# Antibody Fv contacts with a YdhG-like domain-containing protein

The target is a YdhG-like domain-containing protein: MDEQIQGVFDQFPKSVKEHLLQVRTLIFSVAEEHQLGSVEETLKWGQPSYMVKTGSTVRLGFDANDPQTYCVYFHCQTTLVETFRELYGDEMEYQGNRAIVFRIDKPLAEPQLRHCLYLALNYHKLKHLPLLGA

The starting Fv, numbered sequentially along each chain: VH: QVQLVQSGAEVKKPGASVKVSCKAFGYTFTRYFIHWVRQAPGQGLEWVGWIFPKSGITNYAQKFQGRVTMTRDTSISTAYMELSRLRSDDTAVYYCARMVIPTLSLDIWGQGTMVTVSS VL: DIQMTQSPSSVSASVGDRVTIACRASESVVETLNWYQQRPGKAPQLLIYAASSLQSGVPSRFSGSGSGTDFTLTINSLQPEDFATYYCQQHLFGLSTFGGGTKLEIK

Co-folded model of the target and the binder:
């Protein structure tokens, strides 16, 4: 992990950091399992940002006004969050067309998030399919 | 108990259409995809397509595009597959199966519906 | 489209044997490859999901492994009820694809 990126993770509240590092691990795991190539890890708007050639950018963060949650952000102009909402409904929480919202007092919903990350990291291959191909 | 129950066997002539039903029991019908898979006598499994009952959105294998229509009635938890312009090589057992997300696996299968196309 | 190639197309084995069935995808698939058992005259039943996870109620003599393009189903200590045809299946890019099947005959 780049020192600049590590510094951003170190500034999150402890429980938020622990969960977002788990999400980071999932991003790299999905990219490896699907052979999506190198994951570009950068900062966008001060947030850890993840991209592969086939996908839409995934960002990690939280809203300081809602300290019991953390977020996985997706590009609002994609159909990603709209599709996640259609597929998973009230099994997950969302913010507009831009985020999945998770609570720090619950275990990470890893199978569901893996699927959402698969769709995001393959977005350019999937964007023309109904429900992104589910 | 969770199960899918299909309509009974059909005998059709070439050029006709058939509509097979698949009724869901014991789970929330709108939360799972329904796939249709067929199997000609002595042959392997062939994917026909899927429907997502919540929205009614479908996707068909290219081989069946233009001849298959998948629908559902959420008020009775039932999915349908209609195949038109039948040919003798459409003779097969037609299965419905529920797809679980996020694993994308077909965990519950209907008992199958034999469709025989003969002159 | 992803093509799924199973091998062998058939195998004959004795009770107690270890049998391995292979499935190859034409493109990389994730560990979302699934295995099904179909007994004669019956609907398929899910055995293995996510390449290696046993479906509830499946005996532990069944196991799955692999990733990327190459996957295997292994049956340890073959039993008479394992006489069936086995299919691999994947679902990516909006499409499901089945392998051609492997018929297991028990002597």
């Amino acid at each position: 992990m780049d020192e600049q990126i590590q510094g951003v993770f170190d500034q999150f509240p402890k429980s938020v950091k622990e969960h977002l590092l788990q999400v980071r691990t999932l991003i790299f795991s999905v990219a490896e399992e699907h052979q999506l190539g190198s994951v570009e890890e950068t900062l966008k708007w001060g947030q850890p940002s993840y991209m592969v050639k086939t996908g839409s950018t995934v960002r990690l963060g939280f809203d300081a006004n809602d300290p019991q949650t953390y977020c996985v952000y997706f590009h609002c102009q994609t159909t990603l969050v709209e599709t996640f909402r259609e597929l998973y409904g009230d099994e997950m929480e969302y913010q507009g067309n831009r985020a999945i919202v998770f609570r720090i007092d619950k275990p990470l919903a890893e199978p569901q998030l893996r699927h959402c990350l698969y769709l995001a990291l393959n977005y350019h291959k999937l964007k023309h399919l109904p429900l992104l191909g589910a | 108990q969770v199960q899918l129950v299909q309509s009974g066997a059909e005998v059709k002539k070439p050029g006709a259409s058939v509509k097979v039903s698949c009724k869901a029991f014991g789970y929330t019908f709108t939360r799972y995809f329904i796939h249709w898979v067929r199997q000609a006598p002595g042959q392997g499994l062939e994917w026909v397509g899927w429907i997502f009952p919540k929205s009614g959105i479908t996707n068909y294998a290219q081989k069946f595009q233009g001849r298959v229509t998948m629908t559902r009635d959420t008020s009775i938890s039932t999915a349908y597959m209609e195949l038109s312009r039948l040919r003798s090589d459409d003779t097969a057992v037609y299965y419905c199966a529920r797809m679980v997300i996020p694993t994308l696996s077909l965990d519950i299968w209907g008992q199958g519906t034999m469709v025989t196309v003969s002159s | 489209d992803i093509q799924m190639t199973q091998s062998p197309s058939s195998v004959s084995a004795s009770v107690g044997d270890r049998v391995t069935i292979a499935c190859r995808a034409s493109e990389s698939v994730v560990e979302t490859l699934n295995w099904y058992q179909q007994r004669p005259g019956k609907a398929p039943q899910l055995l293995i999901y996510a390449a290696s996870s046993l479906q509830s109620g499946v005996p532990s003599r069944f196991s799955g492994s692999g990733s990327g393009t190459d996957f295997t189903l292994t049956i340890n200590s073959l039993q008479p009820e394992d006489f069936a045809t086995y299919y691999c299946q994947q679902h990516l890019f909006g499409l499901s694809t089945f392998g051609g099947g492997t018929k297991l005959e028990i002597k």

All structures and binding effects here are computed, and only experiments could confirm them.

## CDR-H1 and CDR-L1

The first design combines VH R31K with VL V30G and is predicted to bind more tightly than the start. In CDR-H1, arginine forms a salt bridge with target D90, whereas lysine only grazes target E91. In CDR-L1, valine rests against target E33 and H34, which glycine hardly reaches. Its neighbours engage instead: VL S28 gains a hydrogen bond to the backbone of target E33 and packs against target H34, while VL E31 meets target E33. Removing the valine may let the loop settle closer, but neither change can be credited alone. Both enter the running best.

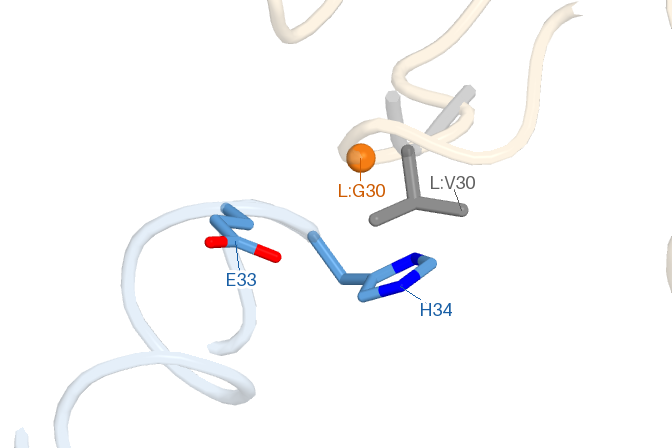
VL V30G beside target E33 and H34, with the old side chain gray, the new one orange and target residues blue. Only one of the repeated predictions is pictured each time, with dashes for its possible hydrogen bonds; only those that persist from model to model count as bonds in the text.

## CDR-L3 and CDR-H3

With VL G94E in CDR-L3, predicted binding is greatly reduced. Glycine only brushes L129 and G133 in a target loop; glutamate packs against both and makes a backbone hydrogen bond with G133. Although some contacts appear elsewhere, VL F93 loses its backbone hydrogen bond to target Y118 and its contact with target N122, and VH F33 leaves target A134. Fitting a side chain here seems to disturb the surrounding interface, and glycine stays.

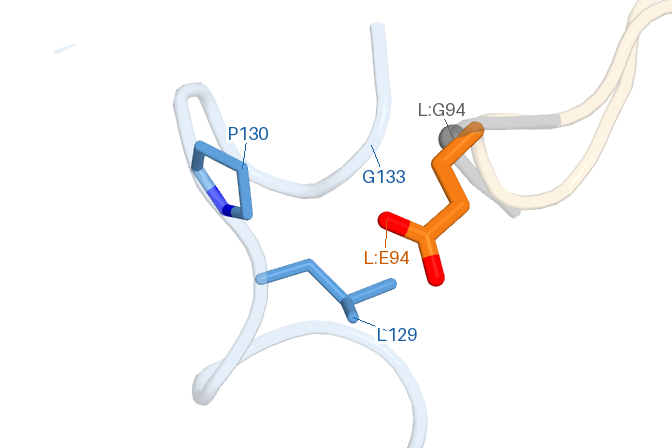
VL G94E with target L129, P130 and G133.

The design with VH P102M, in CDR-H3, is expected to be a much weaker binder. Proline lies against P111, Q112 and H115 on a target helix, and methionine keeps only P111. Further away, VL S28 trades its hydrogen bond to target E33 for one to Q35. The compact proline ring probably both fits this surface and shapes the loop in a way a flexible chain cannot. The change is dropped.

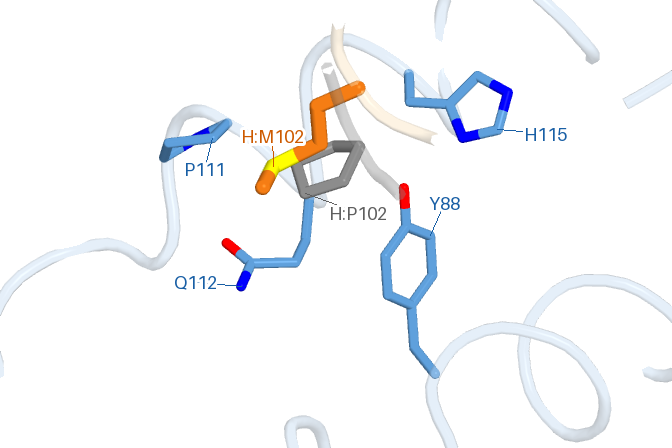
VH P102M with target Y88, P111, Q112 and H115.

## CDR-H2

VH I57V leaves predicted binding about the same and is not kept. Both side chains pack against target P130 and L131, although VH W50 loses its contact with L131. A slightly smaller hydrophobic residue apparently covers this patch adequately.

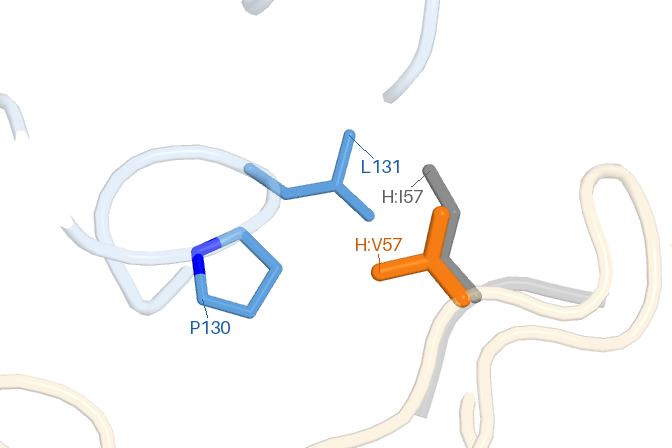
VH I57V beside target P130 and L131.

VH I57K, at the same position, improves predicted binding. Lysine preserves the packing against target P130 and L131 and adds a salt bridge to target E86. VH S55 also gains a hydrogen bond to E86, while VH K54 and VH N59 stop packing against target E86 and P130, respectively. Lysine plausibly suits this boundary because its hydrocarbon stem covers the nonpolar loop while its charged tip reaches the acid. This design becomes the running best.

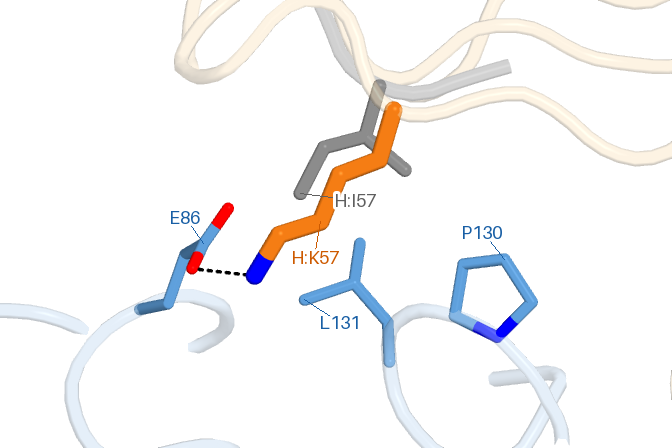
VH I57K with target E86, P130 and L131.

## The VL loops

Pairing VL E31Y with VL G94V makes the Fv much less likely to bind, by the model. Tyrosine replaces a negative charge near target E33 with a packing contact, which looks chemically reasonable. Valine presses against target L129, where glycine makes only light contact with L129 and G133. The earlier glutamate result casts suspicion on position 94, but this pair does not separate the two effects. Neither change is kept.

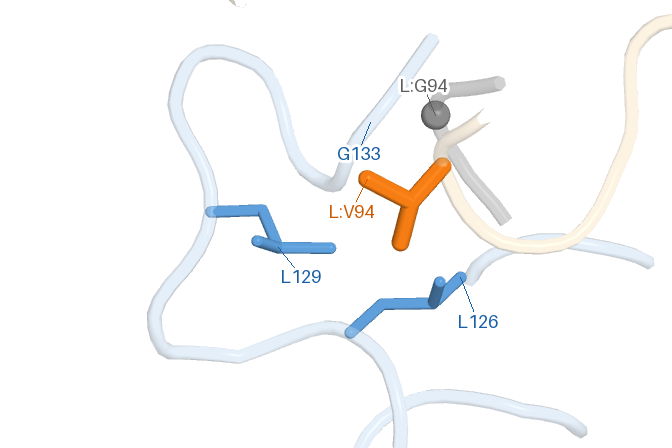
VL G94V with target L126, L129 and G133.

The design with VL G94A alone is predicted to bind more weakly. Alanine packs against target G133 and forms a backbone hydrogen bond with it. However, VH W50 loses contact with G133, the VL H91 hydrogen bond moves from target G133 to A134, and VL F93 again loses its bond to target Y118. Even a methyl group appears to upset an arrangement that glycine allows, through its small size or its backbone freedom. The running best keeps glycine.

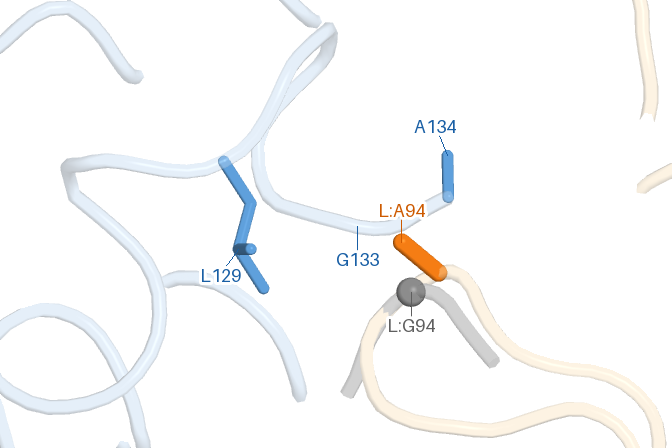
VL G94A with target L129, G133 and A134.

In CDR-L1, VL S28Q leaves predicted binding essentially unchanged. Glutamine packs against target H34 and Q35 as serine does, but bonds to Q35 in place of the target E33 backbone. One hydrogen bond may simply compensate for the other, and serine stays.

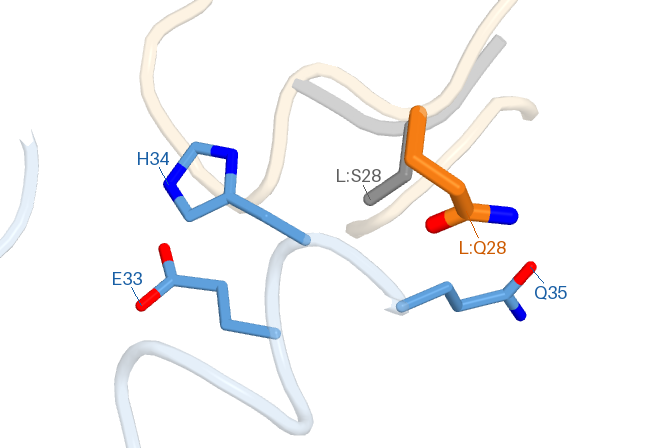
VL S28Q beside target E33, H34 and Q35.

The VL S28Y design is also expected to bind about as well as the running best, and is set aside. Tyrosine retains the contacts with target H34 and Q35 but offers no replacement for the hydrogen bond. This suggests that the position has spare room and does not depend on that bond.

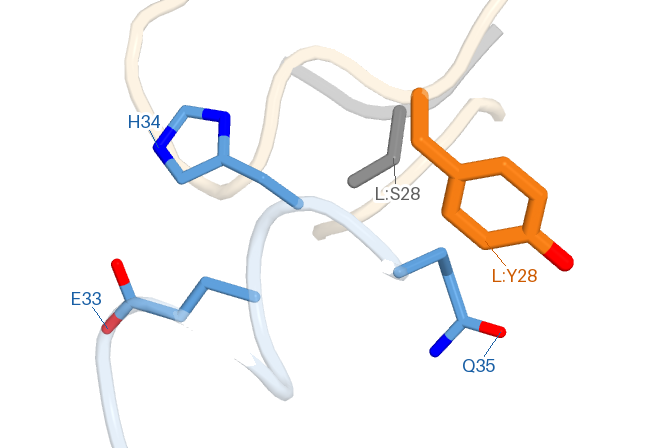
VL S28Y beside target E33, H34 and Q35.

VL G30R makes the Fv about equally likely to bind, by the model. Glycine skims target E33 and H34, and arginine skims only E33, forming no salt bridge despite its opposite charge. VL S28 and VL L92 both lose contact with target H34. A nearby acid evidently does not guarantee a useful ion pair, and glycine remains.

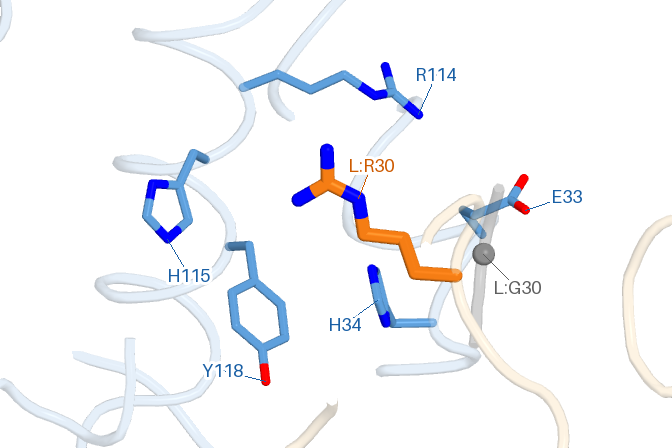
VL G30R with target E33, H34, R114, H115 and Y118.

## CDR-H3 and the neighbouring VL loops

Predicted binding holds steady with VH M99F in CDR-H3. Methionine has no consistent contact with the target, and phenylalanine only just reaches target A134. The ring probably buries too little target surface to matter, and it is not carried forward.

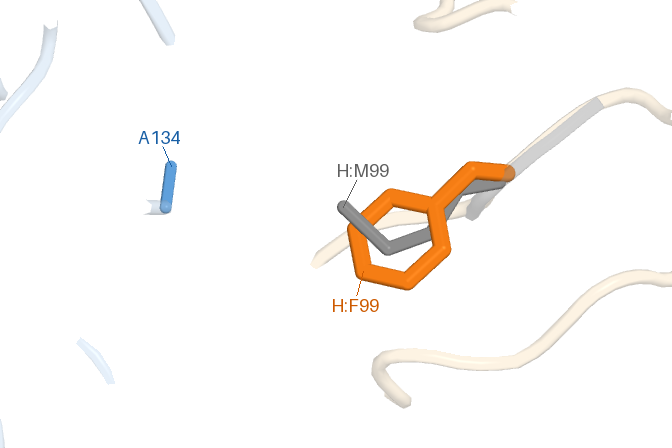
VH M99F near target A134.

With VH P102G, the Fv is predicted to bind far more weakly. The proline contacts with target P111, Q112 and H115 vanish, leaving a faint touch on target Y88. VL S28 also loses target H34, and VL F93 loses its bond to target Y118. Since both a longer and a smaller residue fare badly, the shape and rigidity of proline are the likely requirements. Proline is retained.

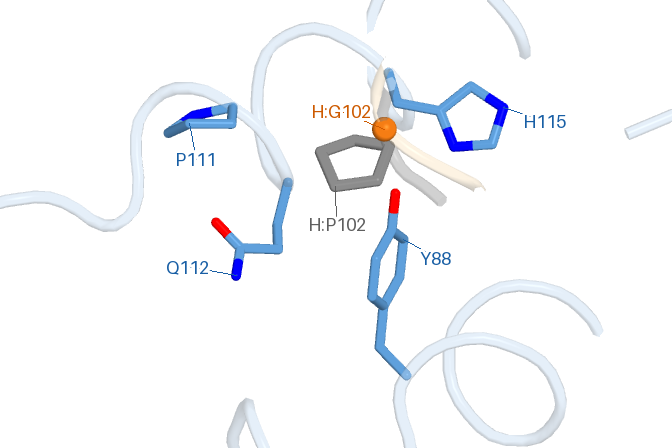
VH P102G with target Y88, P111, Q112 and H115.

VL V29I, in CDR-L1, has no clear effect on predicted binding. Valine and isoleucine each make only marginal contact with target H34, so the extra carbon seems to find nothing to cover. Valine stays.

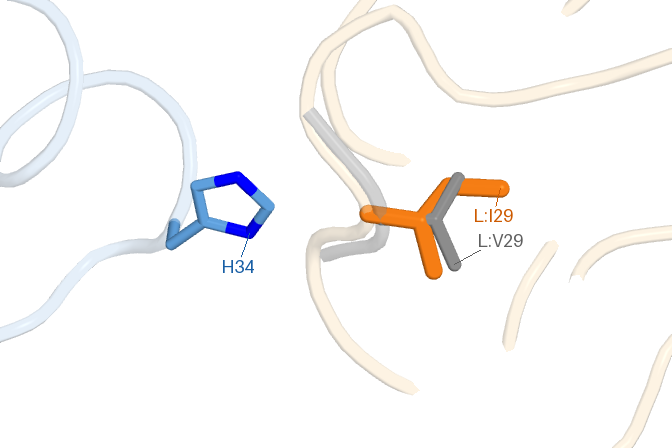
VL V29I near target H34.

Combining VH P102G with VL F93G gives what is expected to be a much weaker binder. VH position 102 again gives up its packing on the helix. In CDR-L3, phenylalanine lies against target N122, K125 and L126 and makes a backbone hydrogen bond to target Y118; glycine leaves only glancing contacts. Losing the ring is plausibly costly, but VH P102G alone already causes a large drop, so the share due to VL F93G is unknown. Both changes are discarded.

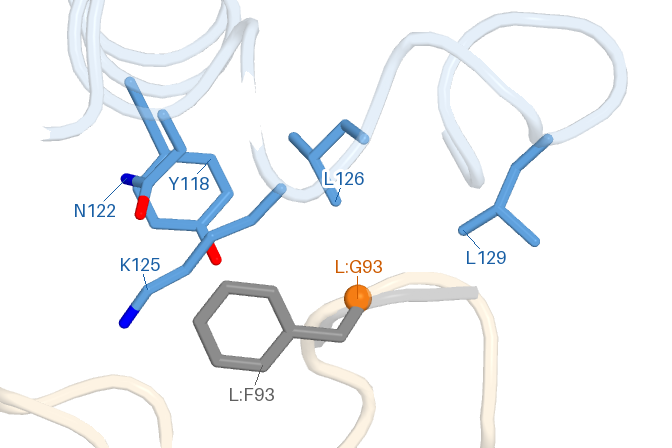
VL F93G with target Y118, N122, K125, L126 and L129.

The design with VL H91F, in CDR-L3, is predicted to bind about as tightly as the running best. Histidine forms a hydrogen bond to the backbone of target G133. Phenylalanine cannot, and sits loosely by target G133 and A134. That bond appears dispensable when another ring takes the space, though histidine is kept.

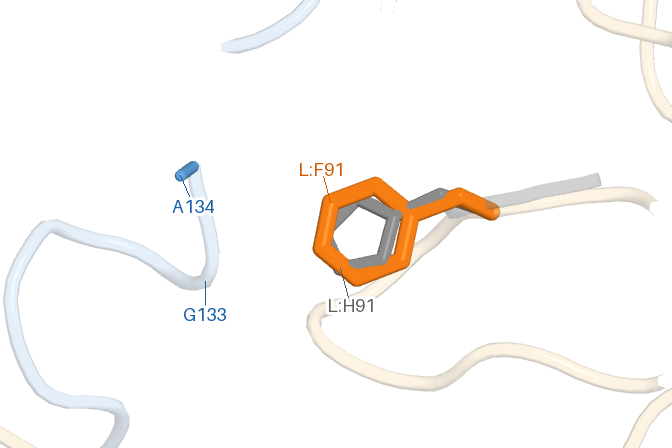
VL H91F beside target G133 and A134.

Back in CDR-L1, predicted binding is little altered by VL S28L. Leucine maintains the packing against target H34 and Q35 without the bond to target E33. VL L92 loses target H34, and VL F93 loses target N122 and K125; the contacts do not explain why these losses cost so little. Serine remains.

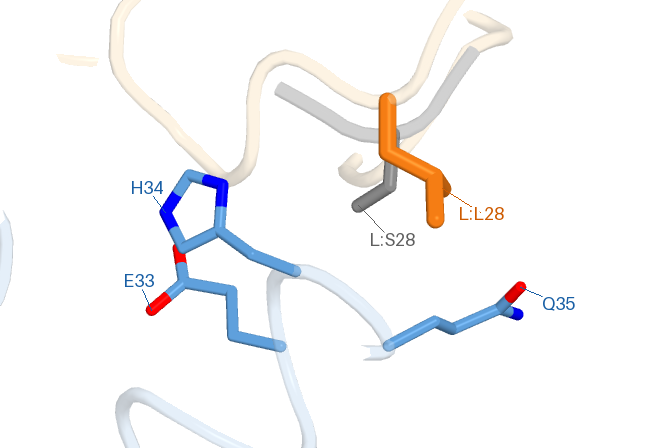
VL S28L beside target E33, H34 and Q35.

With VH L104R in CDR-H3, the Fv is expected to be a stronger binder. Leucine scarcely reaches target H115 and A134, whereas arginine packs against H115, which VH P102 also contacts. Elsewhere, VH K54 loses its hydrogen bond to the backbone of target E86. Arginine makes no salt bridge, so its longer reach may be what helps. The change joins the running best.

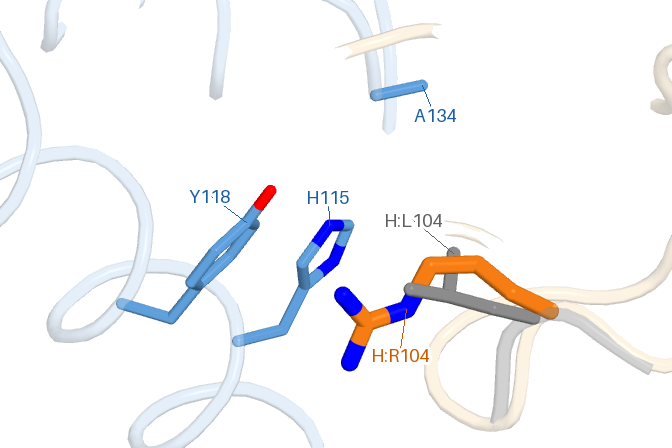
VH L104R with target H115, Y118 and A134.

## The whole interface

The best design overall carries VH R31K, VH I57K, VH L104R and VL V30G. It is predicted to bind far more tightly than the start, and its interface is modelled with confidence.

Its sequence: VH: QVQLVQSGAEVKKPGASVKVSCKAFGYTFTKYFIHWVRQAPGQGLEWVGWIFPKSGKTNYAQKFQGRVTMTRDTSISTAYMELSRLRSDDTAVYYCARMVIPTRSLDIWGQGTMVTVSS VL: DIQMTQSPSSVSASVGDRVTIACRASESVGETLNWYQQRPGKAPQLLIYAASSLQSGVPSRFSGSGSGTDFTLTINSLQPEDFATYYCQQHLFGLSTFGGGTKLEIK

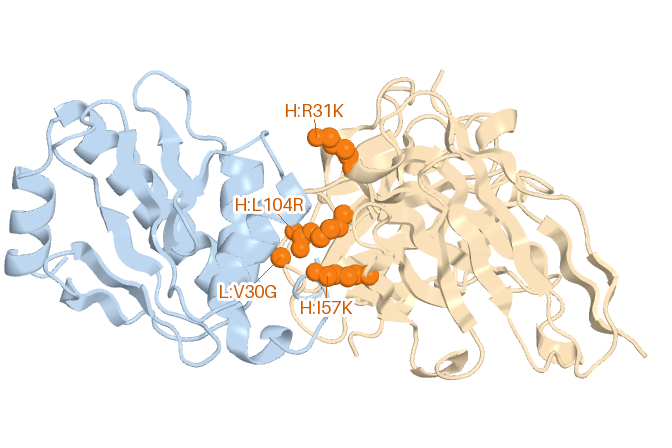
The final complex, with the target pale blue, the binder pale orange and side chains that differ from the start as orange spheres.

The predictions favor a binder that fits closely against the target helix running through H115. That means proline at VH 102 and a long side chain such as arginine at VH 104. Further along the helix, VL L92 and VL F93 supply hydrophobic packing, although neither is tested alone. The aromatic VH F33, W50 and F52 gather around target L131, and VH I101 covers target L87 and Y88. Where target P130 and L131 meet E86, lysine at VH 57 is favored over a purely hydrophobic residue.

Glycine is favored at VL 94. It is also acceptable at VL 30, where arginine does about as well and the gain over valine is seen only together with VH R31K. VL 28 accepts polar, aliphatic and aromatic side chains, and the changes tried at VL 29, VL 91 and VH 99 make little predicted difference. The changes to avoid are replacing VH P102 and adding a side chain at VL 94, where new local contacts come with weaker predicted binding.